# Reading a nanobody's interface with a bacterial PepSY domain-containing protein

A tryptophan sat on one of the strands of this site, with an arginine and two glutamates for neighbours. The target was a bacterial PepSY domain-containing protein, and the binder was a 126-residue nanobody. All structures and binding outcomes here came from computation, not from measurement.

Target: MPDRTTLCVGDRIRLLAVPACDLAQREREIAAGNVNPNATATVIERIIANDPIVTIERVDKFGAAWFEVEFAEADGIHYHSLTILDDESWERLDP

Starting nanobody: QVQLQESGGGLVQAGGSLRLSCAASGSIIDFALSGWYRQAPGKEREFVAGITIFGRTIYADSVKGRFTISRDNAKNTVYLQMNSLKPEDTAVYYCAVGVGRYLSLNDLRGDGGLYWGQGTQVTVSS

Predicted structure:
């Protein structure tokens, strides 16, 4: 199982899939009638479709590894910050 | 549990300046997103400014060039420097922070998993 605690700033990972918990959360938001069920799942699907390789840009003081992506939209550039899970949804790339 | 404490609001003359502060406590992870919203009487709460843990900032068009958001990660504190204040800036200003795995800078709405402060009143007299 991939372990996010071994990641350092500058490490590259490949996103392989949407985590199961994010898919379940999206389904719950849809069932609750959220007008914009913009869950983590949707952003991860877009990252995978566009370029699944992302760079770890910060490891916070609690060990969470973060990356940021940007997408151009009609109203400008949108920025999304994500941390990863200890699951099979990603893999570390060798330098 | 995240707790937010805003300060720095008050009454100021048009053209003046105020600096708002928002101190966050109780989180077991750094928050990746921080921002300010404001709500004038009879209006919907509107986005003012946001900043990521990486230092990336975004501003509403109505405040660009006049307001500056910043953060001090060591103090878990977010600041909003408000210059050249106008009567139209009169509102209750709310600090918002996002904790969790996914946050959108451009989606700083309360229904996206944000923690909100109690608000601080800013009043700009003409």
């Amino acid at each position: 199982m991939p372990d996010r605690t071994t990641l350092c700033v500058g490490d590259r990972i490949r996103l392989l899939a949407v985590p199961a918990c994010d898919l379940a959360q999206r389904e719950r938001e849809i069932a609750a009638g959220n007008v914009n069920p913009n869950a983590t799942a949707t952003v991860i699907e877009r990252i995978i479709a566009n370029d699944p390789i992302v760079t770890i840009e910060r490891v916070d003081k609690f060990g969470a590894a973060w990356f940021e992506v940007e997408f151009a939209e009609a109203d400008g550039i949108h920025y999304h910050s994500l941390t990863i899970l200890d699951d099979e949804s990603w893999e570390r790339l060798d330098p | 549990q995240v707790q937010l404490q805003e300060s720095g609001g008050g009454l100021v003359q048009a053209g003046g300046s105020l600096r708002l502060s928002c101190a966050a406590s109780g989180s077991i992870i750094d928050f990746a997103l921080s921002g300010w919203y404001r709500q004038a009487p009879g209006k919907e709460r509107e986005f003012v400014a946001g900043i990521t843990i990486f230092g990336r900032t975004i501003y509403a068009d109505s405040v660009k060039g006049r307001f500056t958001i910043s953060r001090d990660n060591a103090k878990n504190t977010v600041y909003l420097q408000m210059n050249s204040l106008k009567p139209e800036d009169t509102a209750v200003y709310y600090c918002a922070v996002g904790v969790g795995r996914y946050l959108s800078l451009n989606d700083l709405r309360g229904d996206g998993g944000l923690y909100w402060g109690q608000g601080t009143q800013v009043t700009v007299s003409s």

Numbering runs sequentially along each chain, with no antibody scheme. Changed residues always belong to the nanobody, and the partners they touch belong to the target. Each variant was built on the current lead and compared with it. Changes came in pairs, so neither can be assigned the result alone.

## The three CDRs and their partners

The first variant changed Ser27 to Asn and Arg101 to Glu. Ser27 had grazed the target's Phe62, while Arg101 had formed a salt bridge with Asp22, paired backbones with Thr83 and rested against Thr83 and Leu85. With these changes, the target was predicted to be held more weakly, and the starting design remained the current lead. No reliable pose emerged, although a carboxylate facing Asp22 would plausibly be repelled.

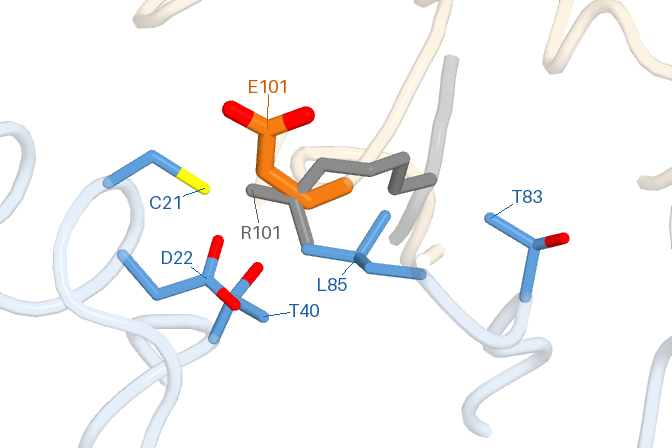
Arg101 to Glu near the target's Asp22, Thr83 and Leu85, with the old side chain gray, the new one orange and target residues blue. These views use one predicted model apiece and draw its polar contacts as dashes; the discussion ignores those that don't recur across predictions.

Next came Ile29 to Phe and Leu103 to Tyr. Ile29 had leaned on Phe62, and Leu103 had made a backbone hydrogen bond with Ser81. The predicted binding verdict was steady, and neither change was kept. Phe29 lay against the target's Ala64, Trp66 and Thr83, while Tyr103 retained the backbone bond and reached Trp66. The extra aromatic contact brought no apparent net benefit.

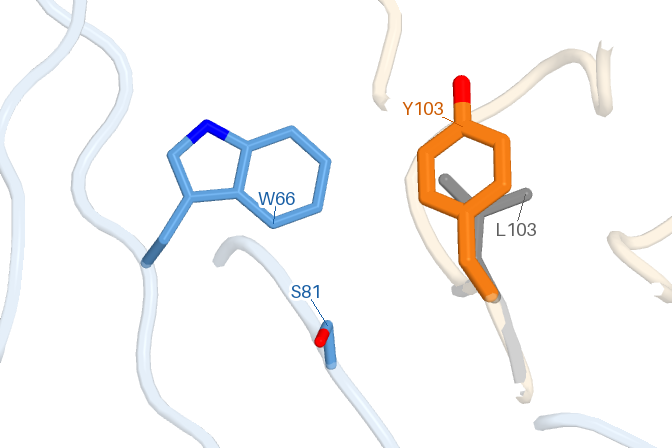
Leu103 to Tyr beside the target's Trp66 and Ser81.

Phe54 to Lys was paired with Arg101 to Tyr. Phe54 had spread across the target's Glu57, Arg58, Trp66, Phe67 and Glu68, and Arg101 had bridged to Asp22. This variant reduced predicted binding and was dropped. Its placement was too uncertain to read contacts from, but tyrosine could not have supplied the charge for that bridge.

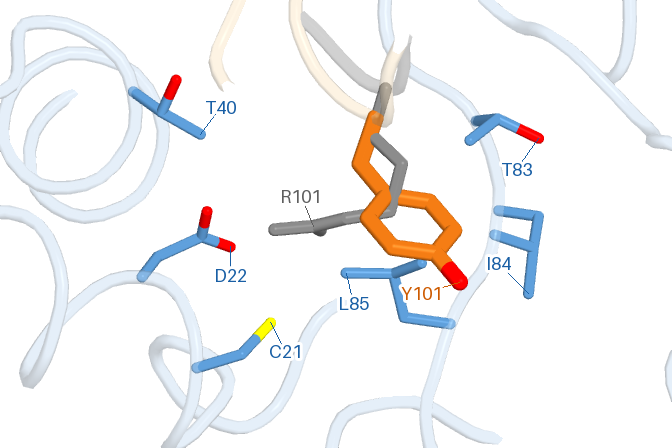
Arg101 to Tyr with the target's Asp22, Thr40, Thr83 and Leu85.

Another variant took Asp30 to Trp and Arg56 to Leu. Asp30 had salt-bridged to Lys61 while sitting near the like-charged Asp60, and Arg56 had bridged to Glu68 and touched Tyr79. The pair made the modelled binder far less sticky and was discarded. There was no trustworthy pose; giving up two salt bridges for hydrophobic side chains was a likely cause.

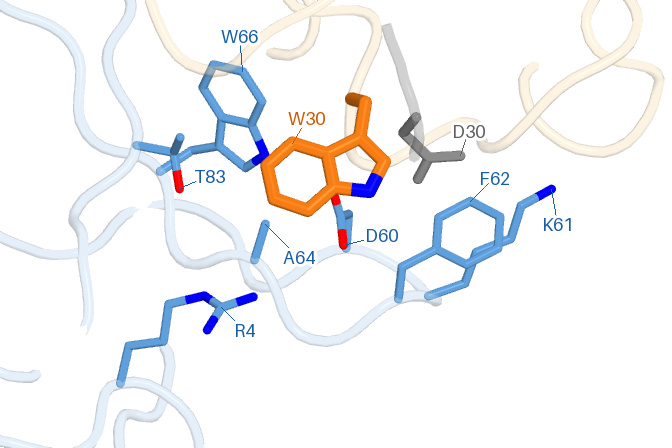
Asp30 to Trp, laid onto the earlier design's pose, near the target's Asp60, Lys61 and Phe62.

Asp30 to Thr came with Phe54 to Tyr, altering the partner of Lys61 and the ring beside Glu57, Arg58 and Trp66. The nanobody was predicted to bind far worse, so the current lead stayed. Again the pose was unresolved. Threonine lacked the charge and tyrosine added a hydroxyl to an already large ring, and either might have mattered.

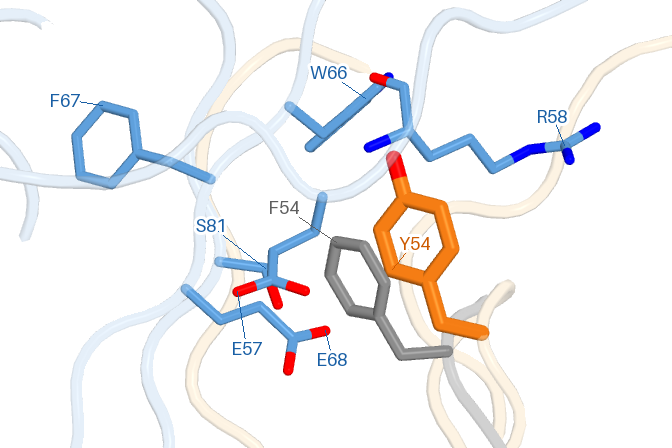
Phe54 to Tyr among the target's Glu57, Arg58, Trp66 and Glu68.

## CDR2 and the strands around Glu68

The next variant changed Phe54 to Ala and Ile58 to Leu. The ring had covered the Glu57 to Glu68 patch, whereas the nanobody's Ile58 had no consistent partner. The target was predicted to be held far more tightly, and this became the current lead.

Ala54 touched only Glu57 and Glu68, and Leu58 just brushed Ile77. The nanobody's Thr52 gained packing and a hydrogen bond with Glu68, and its Asp30 traded the Lys61 salt bridge for a bond to that residue's backbone. Removing the ring may have let CDR2 settle against the strands.

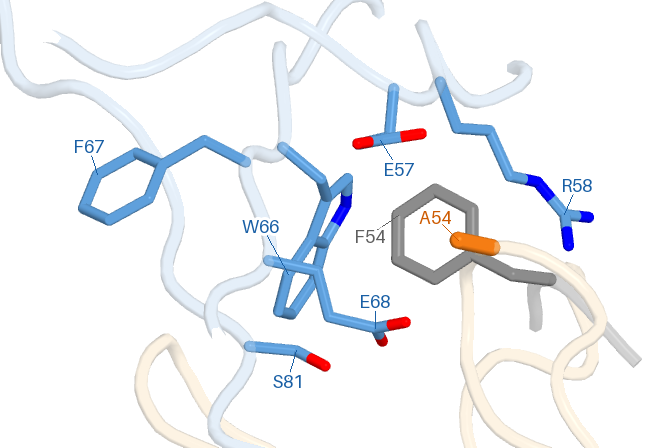
Phe54 to Ala with the target's Glu57, Arg58, Trp66 and Glu68.

Ile53 to Val was then combined with Asp107 to Pro. Ile53 had contacted the target's Arg58, Trp66 and Ser81, with a backbone hydrogen bond to Arg58, while Asp107 had no lasting contact. The computed verdict on binding was an improvement, and both changes were carried forward.

Val53 kept those contacts, and the backbones of Val53 and Ala54 both bonded to Glu68. Pro107 rested on Asp75, and Arg101 added hydrogen bonds to Thr83, although Asn106 lost its bonds to the Ile77 and Tyr79 backbones. Proline may have stiffened CDR3 while removing an acid from the vicinity of Asp75.

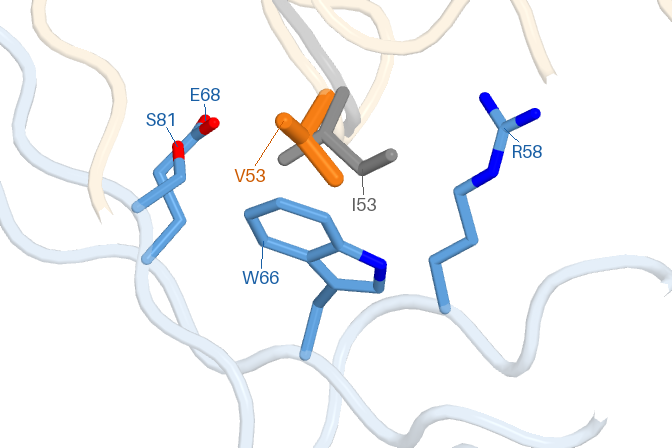
Ile53 to Val beside the target's Arg58, Trp66, Glu68 and Ser81.

## CDR3 and the flanking loops

Gly100 to His accompanied Arg101 to Lys. Gly100 had only skimmed Trp66, while Arg101 had engaged Asp22, Thr83 and Leu85. Relative to the current lead, predicted binding fell sharply, and the pair was rejected. His100 still only skimmed Trp66, Lys101 held no stable contact, and CDR2 lost backbone bonds to Arg58 and Glu68. Perhaps lysine lacked arginine's reach and hydrogen-bonding geometry, or perhaps the loop needed glycine's flexibility.

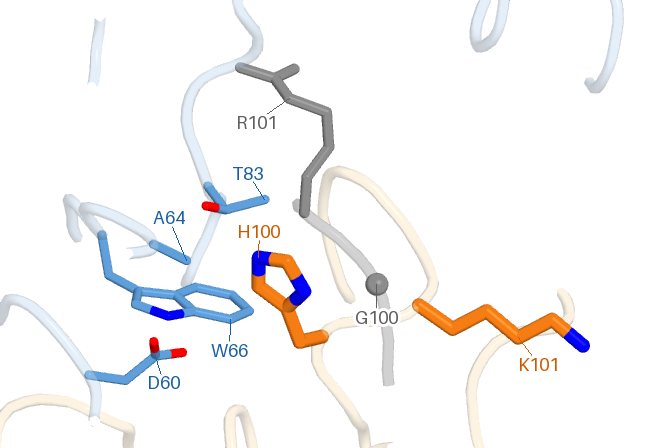
Arg101 to Lys and Gly100 to His, with the old binder laid onto the new pose, near the target's Asp60, Ala64, Trp66 and Thr83.

Ile28 to Arg was tried with Leu103 to Tyr. Ile28 had lightly touched Lys61 and Phe62, and Leu103 by now lay against Trp66 while bonding to Ser81. The binder came out less sticky in the prediction, and the variant was set aside. Arg28 leaned on Phe62 and Tyr103 kept leucine's contacts, but Val53 lost its bond to Arg58. Since Tyr103 had appeared in a neutral pair earlier, a positive charge near Lys61 was one suspect, though the background had also changed.

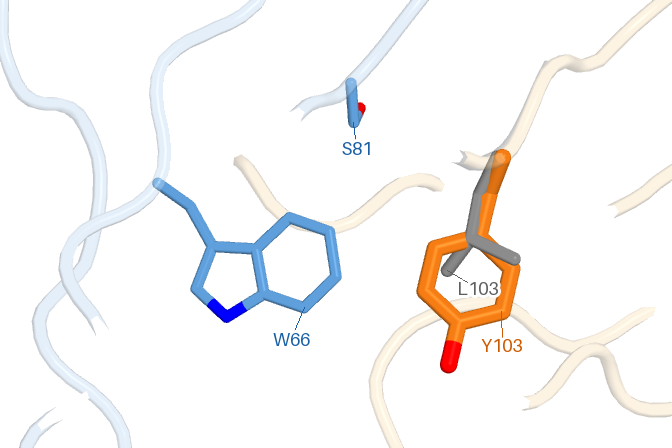
Leu103 to Tyr with the target's Trp66 and Ser81.

Then came Arg101 to Ile and Asn106 to Tyr, replacing the partner of Asp22 and a residue resting on His78. The nanobody was expected to bind much worse, and neither was retained. Ile101 preserved backbone pairing and packing with Thr83 but lost Asp22 and Leu85. Tyr106 touched Asp75 and His78, and its backbone bonded to His78, which apparently did not compensate for the missing salt bridge.

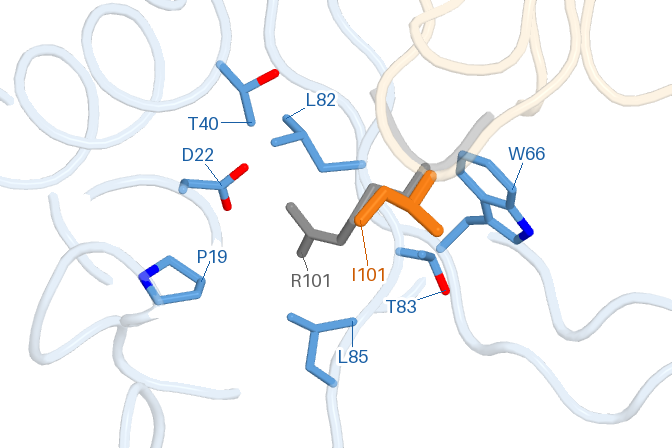
Arg101 to Ile near the target's Asp22, Thr83 and Leu85.

## Glu68, Tyr79 and the neighbouring strand contacts

One variant changed Thr52 to Asn and Leu58 to Tyr. Thr52 had hydrogen-bonded to Glu68 and touched Tyr79, while Leu58 had brushed Ile77. The predicted hold on the target was far weaker, so the current lead stood. Both new residues bonded to Glu68, and Tyr58 took over the Tyr79 contact, but Ala54 lost Glu68 and Val53 lost Ser81. The larger side chains may have displaced the tip of CDR2.

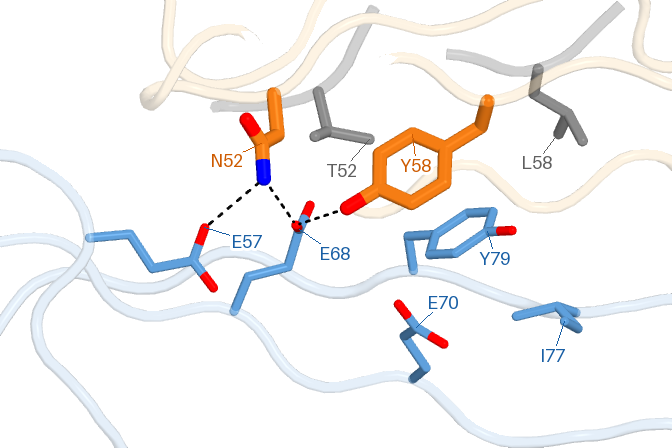
Thr52 to Asn and Leu58 to Tyr around the target's Glu68, Ile77 and Tyr79.

Val53 to Ile was paired with Ser104 to Asp. Val53 had contacted Arg58, Trp66, Glu68 and Ser81, and Ser104 had grazed Tyr79 and His80. Computed binding held steady, and the pair was not adopted. Ile53 kept Arg58 and Trp66 but lost the other two partners, and Asp104 remained peripheral. This suggested that position 53 tolerated either branched residue, and that valine alone might not explain the earlier gain.

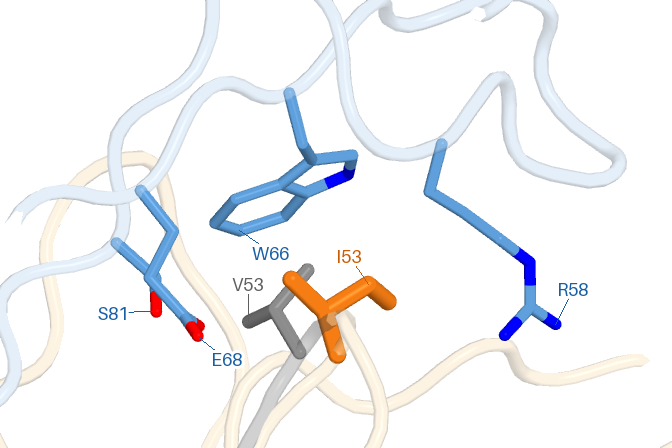
Val53 to Ile with the target's Arg58, Trp66, Glu68 and Ser81.

Thr52 to Arg came with Arg56 to His. Both old residues had touched Tyr79, with Thr52 bonding to Glu68 and Arg56 bridging to Glu57 and Glu68. The variant greatly reduced predicted binding and was dropped. Arg52 bridged to Glu68 and Glu70, but His56 found no regular partner, and the backbone bonds from Val53 and Ala54 disappeared. Relocating the charge seemed to disturb how the loop sat.

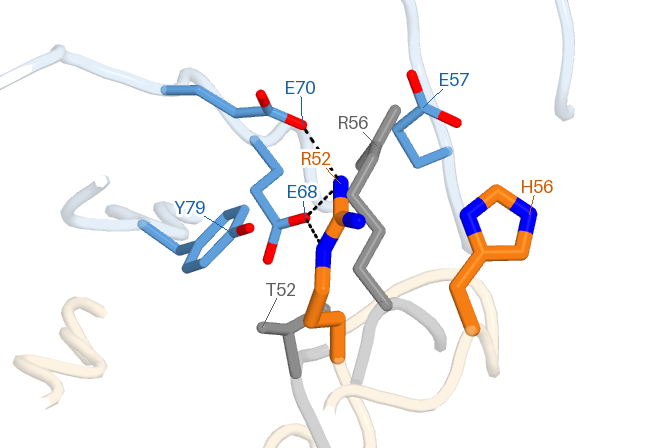
Thr52 to Arg and Arg56 to His facing the target's Glu57, Glu68, Glu70 and Tyr79.

## From Asp22 across to Trp66

Ile28 to Val and Arg101 to Asn altered a light contact with Lys61 and Phe62 and the residue spanning Asp22, Thr83 and Leu85. They left the modelled binder less sticky and were not kept. Val28 behaved much like isoleucine, while Asn101 kept hydrogen bonds to Thr83 but reached neither Asp22 nor Leu85. That pointed to arginine's length and charge as the missing features.

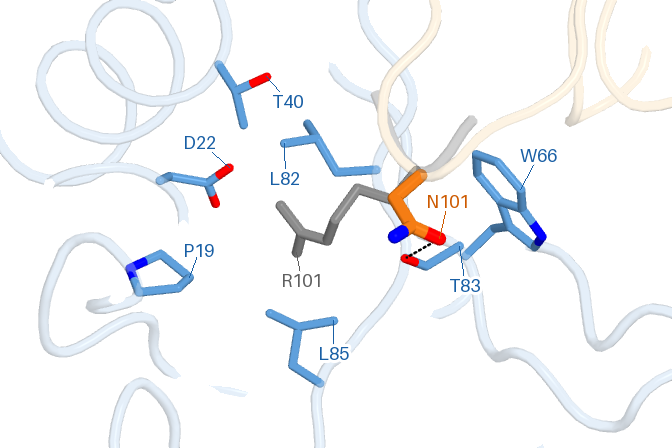
Arg101 to Asn near the target's Asp22, Thr83 and Leu85.

Arg56 to Lys was combined with Leu103 to Ile. Arg56 had bridged to Glu57 and Glu68, and Leu103 had engaged Trp66 and Ser81. The nanobody was predicted to bind worse, leaving the current lead in place. Lys56 stayed on Tyr79 but bridged to Glu70 instead, Ile103 kept leucine's contacts, and Val53 lost its bond to Arg58. The switch of acidic partner may have been costly, as may a branched residue at 103.

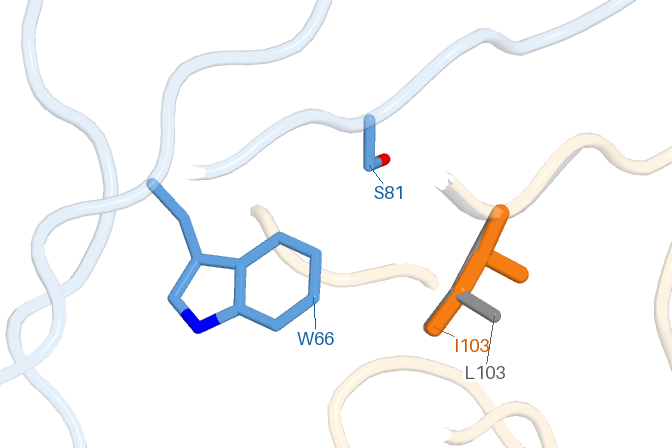
Leu103 to Ile beside the target's Trp66 and Ser81.

## The charged patch from Glu57 to Glu68

Ala54 to Leu was tried with Arg56 to Lys. Both old residues had contacted Glu57 and Glu68, the alanine through packing and a backbone bond to Glu68, the arginine through salt bridges. The target was predicted to be held more tightly, and this became the current lead.

Leu54 lay against Glu57, Arg58 and Glu68, and this time Lys56 bridged to Glu68. In CDR3, Leu105 gained packing with Tyr79, and Asn106 bonded to Ile77 and His78. Leucine may have filled space that alanine left empty without a ring's rigid bulk, while lysine's effect appeared to depend on its neighbours.

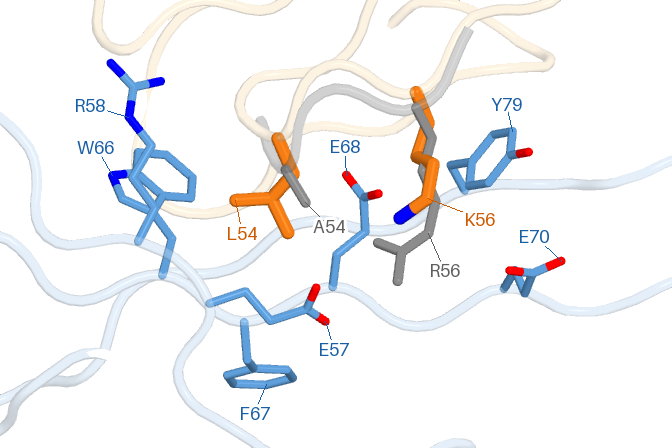
Ala54 to Leu and Arg56 to Lys with the target's Glu57, Arg58, Glu68 and Tyr79.

Leu54 to Phe came with Gly112 to Asp. Leu54 had touched Glu57, Arg58 and Glu68, and Gly112 had no steady partner. The predicted verdict was far worse binding, and the pair was rejected. Phe54 additionally reached Trp66 and Phe67, but Val53 lost Trp66 and the nanobody's Asp111 lost its hydrogen bond to Thr40. The ring may have crowded its neighbour, while Asp112, itself without a partner, may have reshaped CDR3.

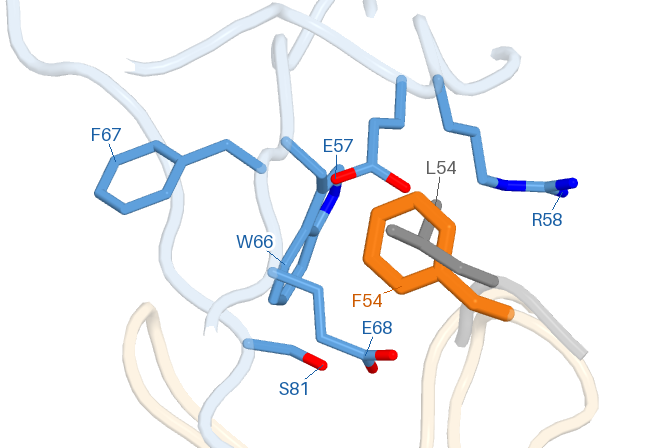
Leu54 to Phe among the target's Glu57, Arg58, Trp66, Phe67 and Glu68.

Ser27 to Asp was paired with Asp30 to Leu. Ser27 had hydrogen-bonded to Lys61, while Asp30 had bonded to that residue's backbone and salt-bridged to the target's Arg58. The changes made the binder much less sticky in the model and were discarded. Asp27 gained a salt bridge with Lys61, but Leu30 merely rested on Lys61, and CDR3 lost bonds to Ile77, His78 and Thr40. The new bridge apparently could not replace the anchoring at Arg58.

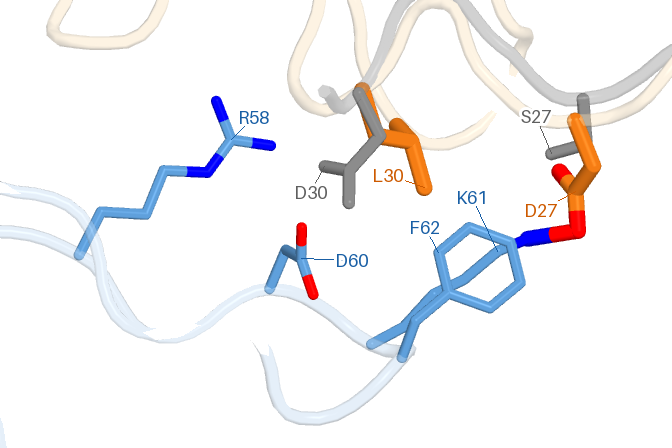
Asp30 to Leu and Ser27 to Asp near the target's Arg58, Asp60, Lys61 and Phe62.

## The whole interface

The best design carried Ile53 to Val, Phe54 to Leu, Arg56 to Lys, Ile58 to Leu and Asp107 to Pro. It was predicted to bind far better than the start, with a confidently modelled interface.

Final nanobody: QVQLQESGGGLVQAGGSLRLSCAASGSIIDFALSGWYRQAPGKEREFVAGITVLGKTLYADSVKGRFTISRDNAKNTVYLQMNSLKPEDTAVYYCAVGVGRYLSLNPLRGDGGLYWGQGTQVTVSS

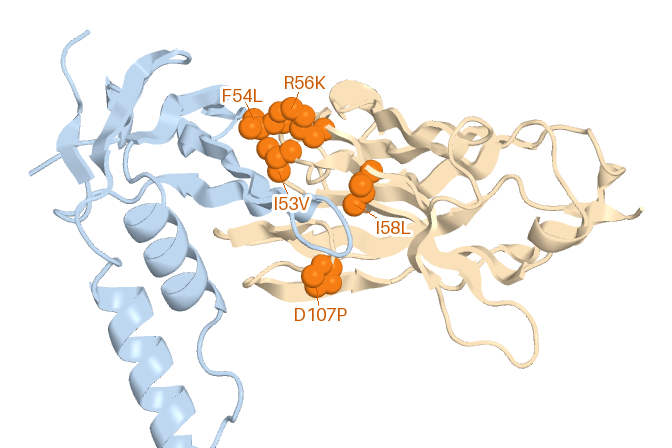
The final complex, with the target pale blue, the binder pale orange and side chains that differ from the start as orange spheres.

The predictions favored a CDR3 that paired its backbone with the target's Tyr79, Ser81 and Thr83 through binder positions 105, 103 and 101. They favored arginine at 101 for Asp22 and leucine at 103 against Trp66. Tyr102, which contacted Thr40, Val43, His80 and Leu82, was never varied.

In CDR2, they favored a small polar Thr52 and a positive residue at 56 for Glu68, valine or isoleucine at 53, and a small or medium aliphatic residue at 54. In CDR1, they favored Asp30 facing the target's Arg58 and Lys61. The changes to avoid, all judged in pairs, were replacing Arg101 or Asp30, losing the charge at 56, enlarging Thr52 and putting an aromatic ring at 54.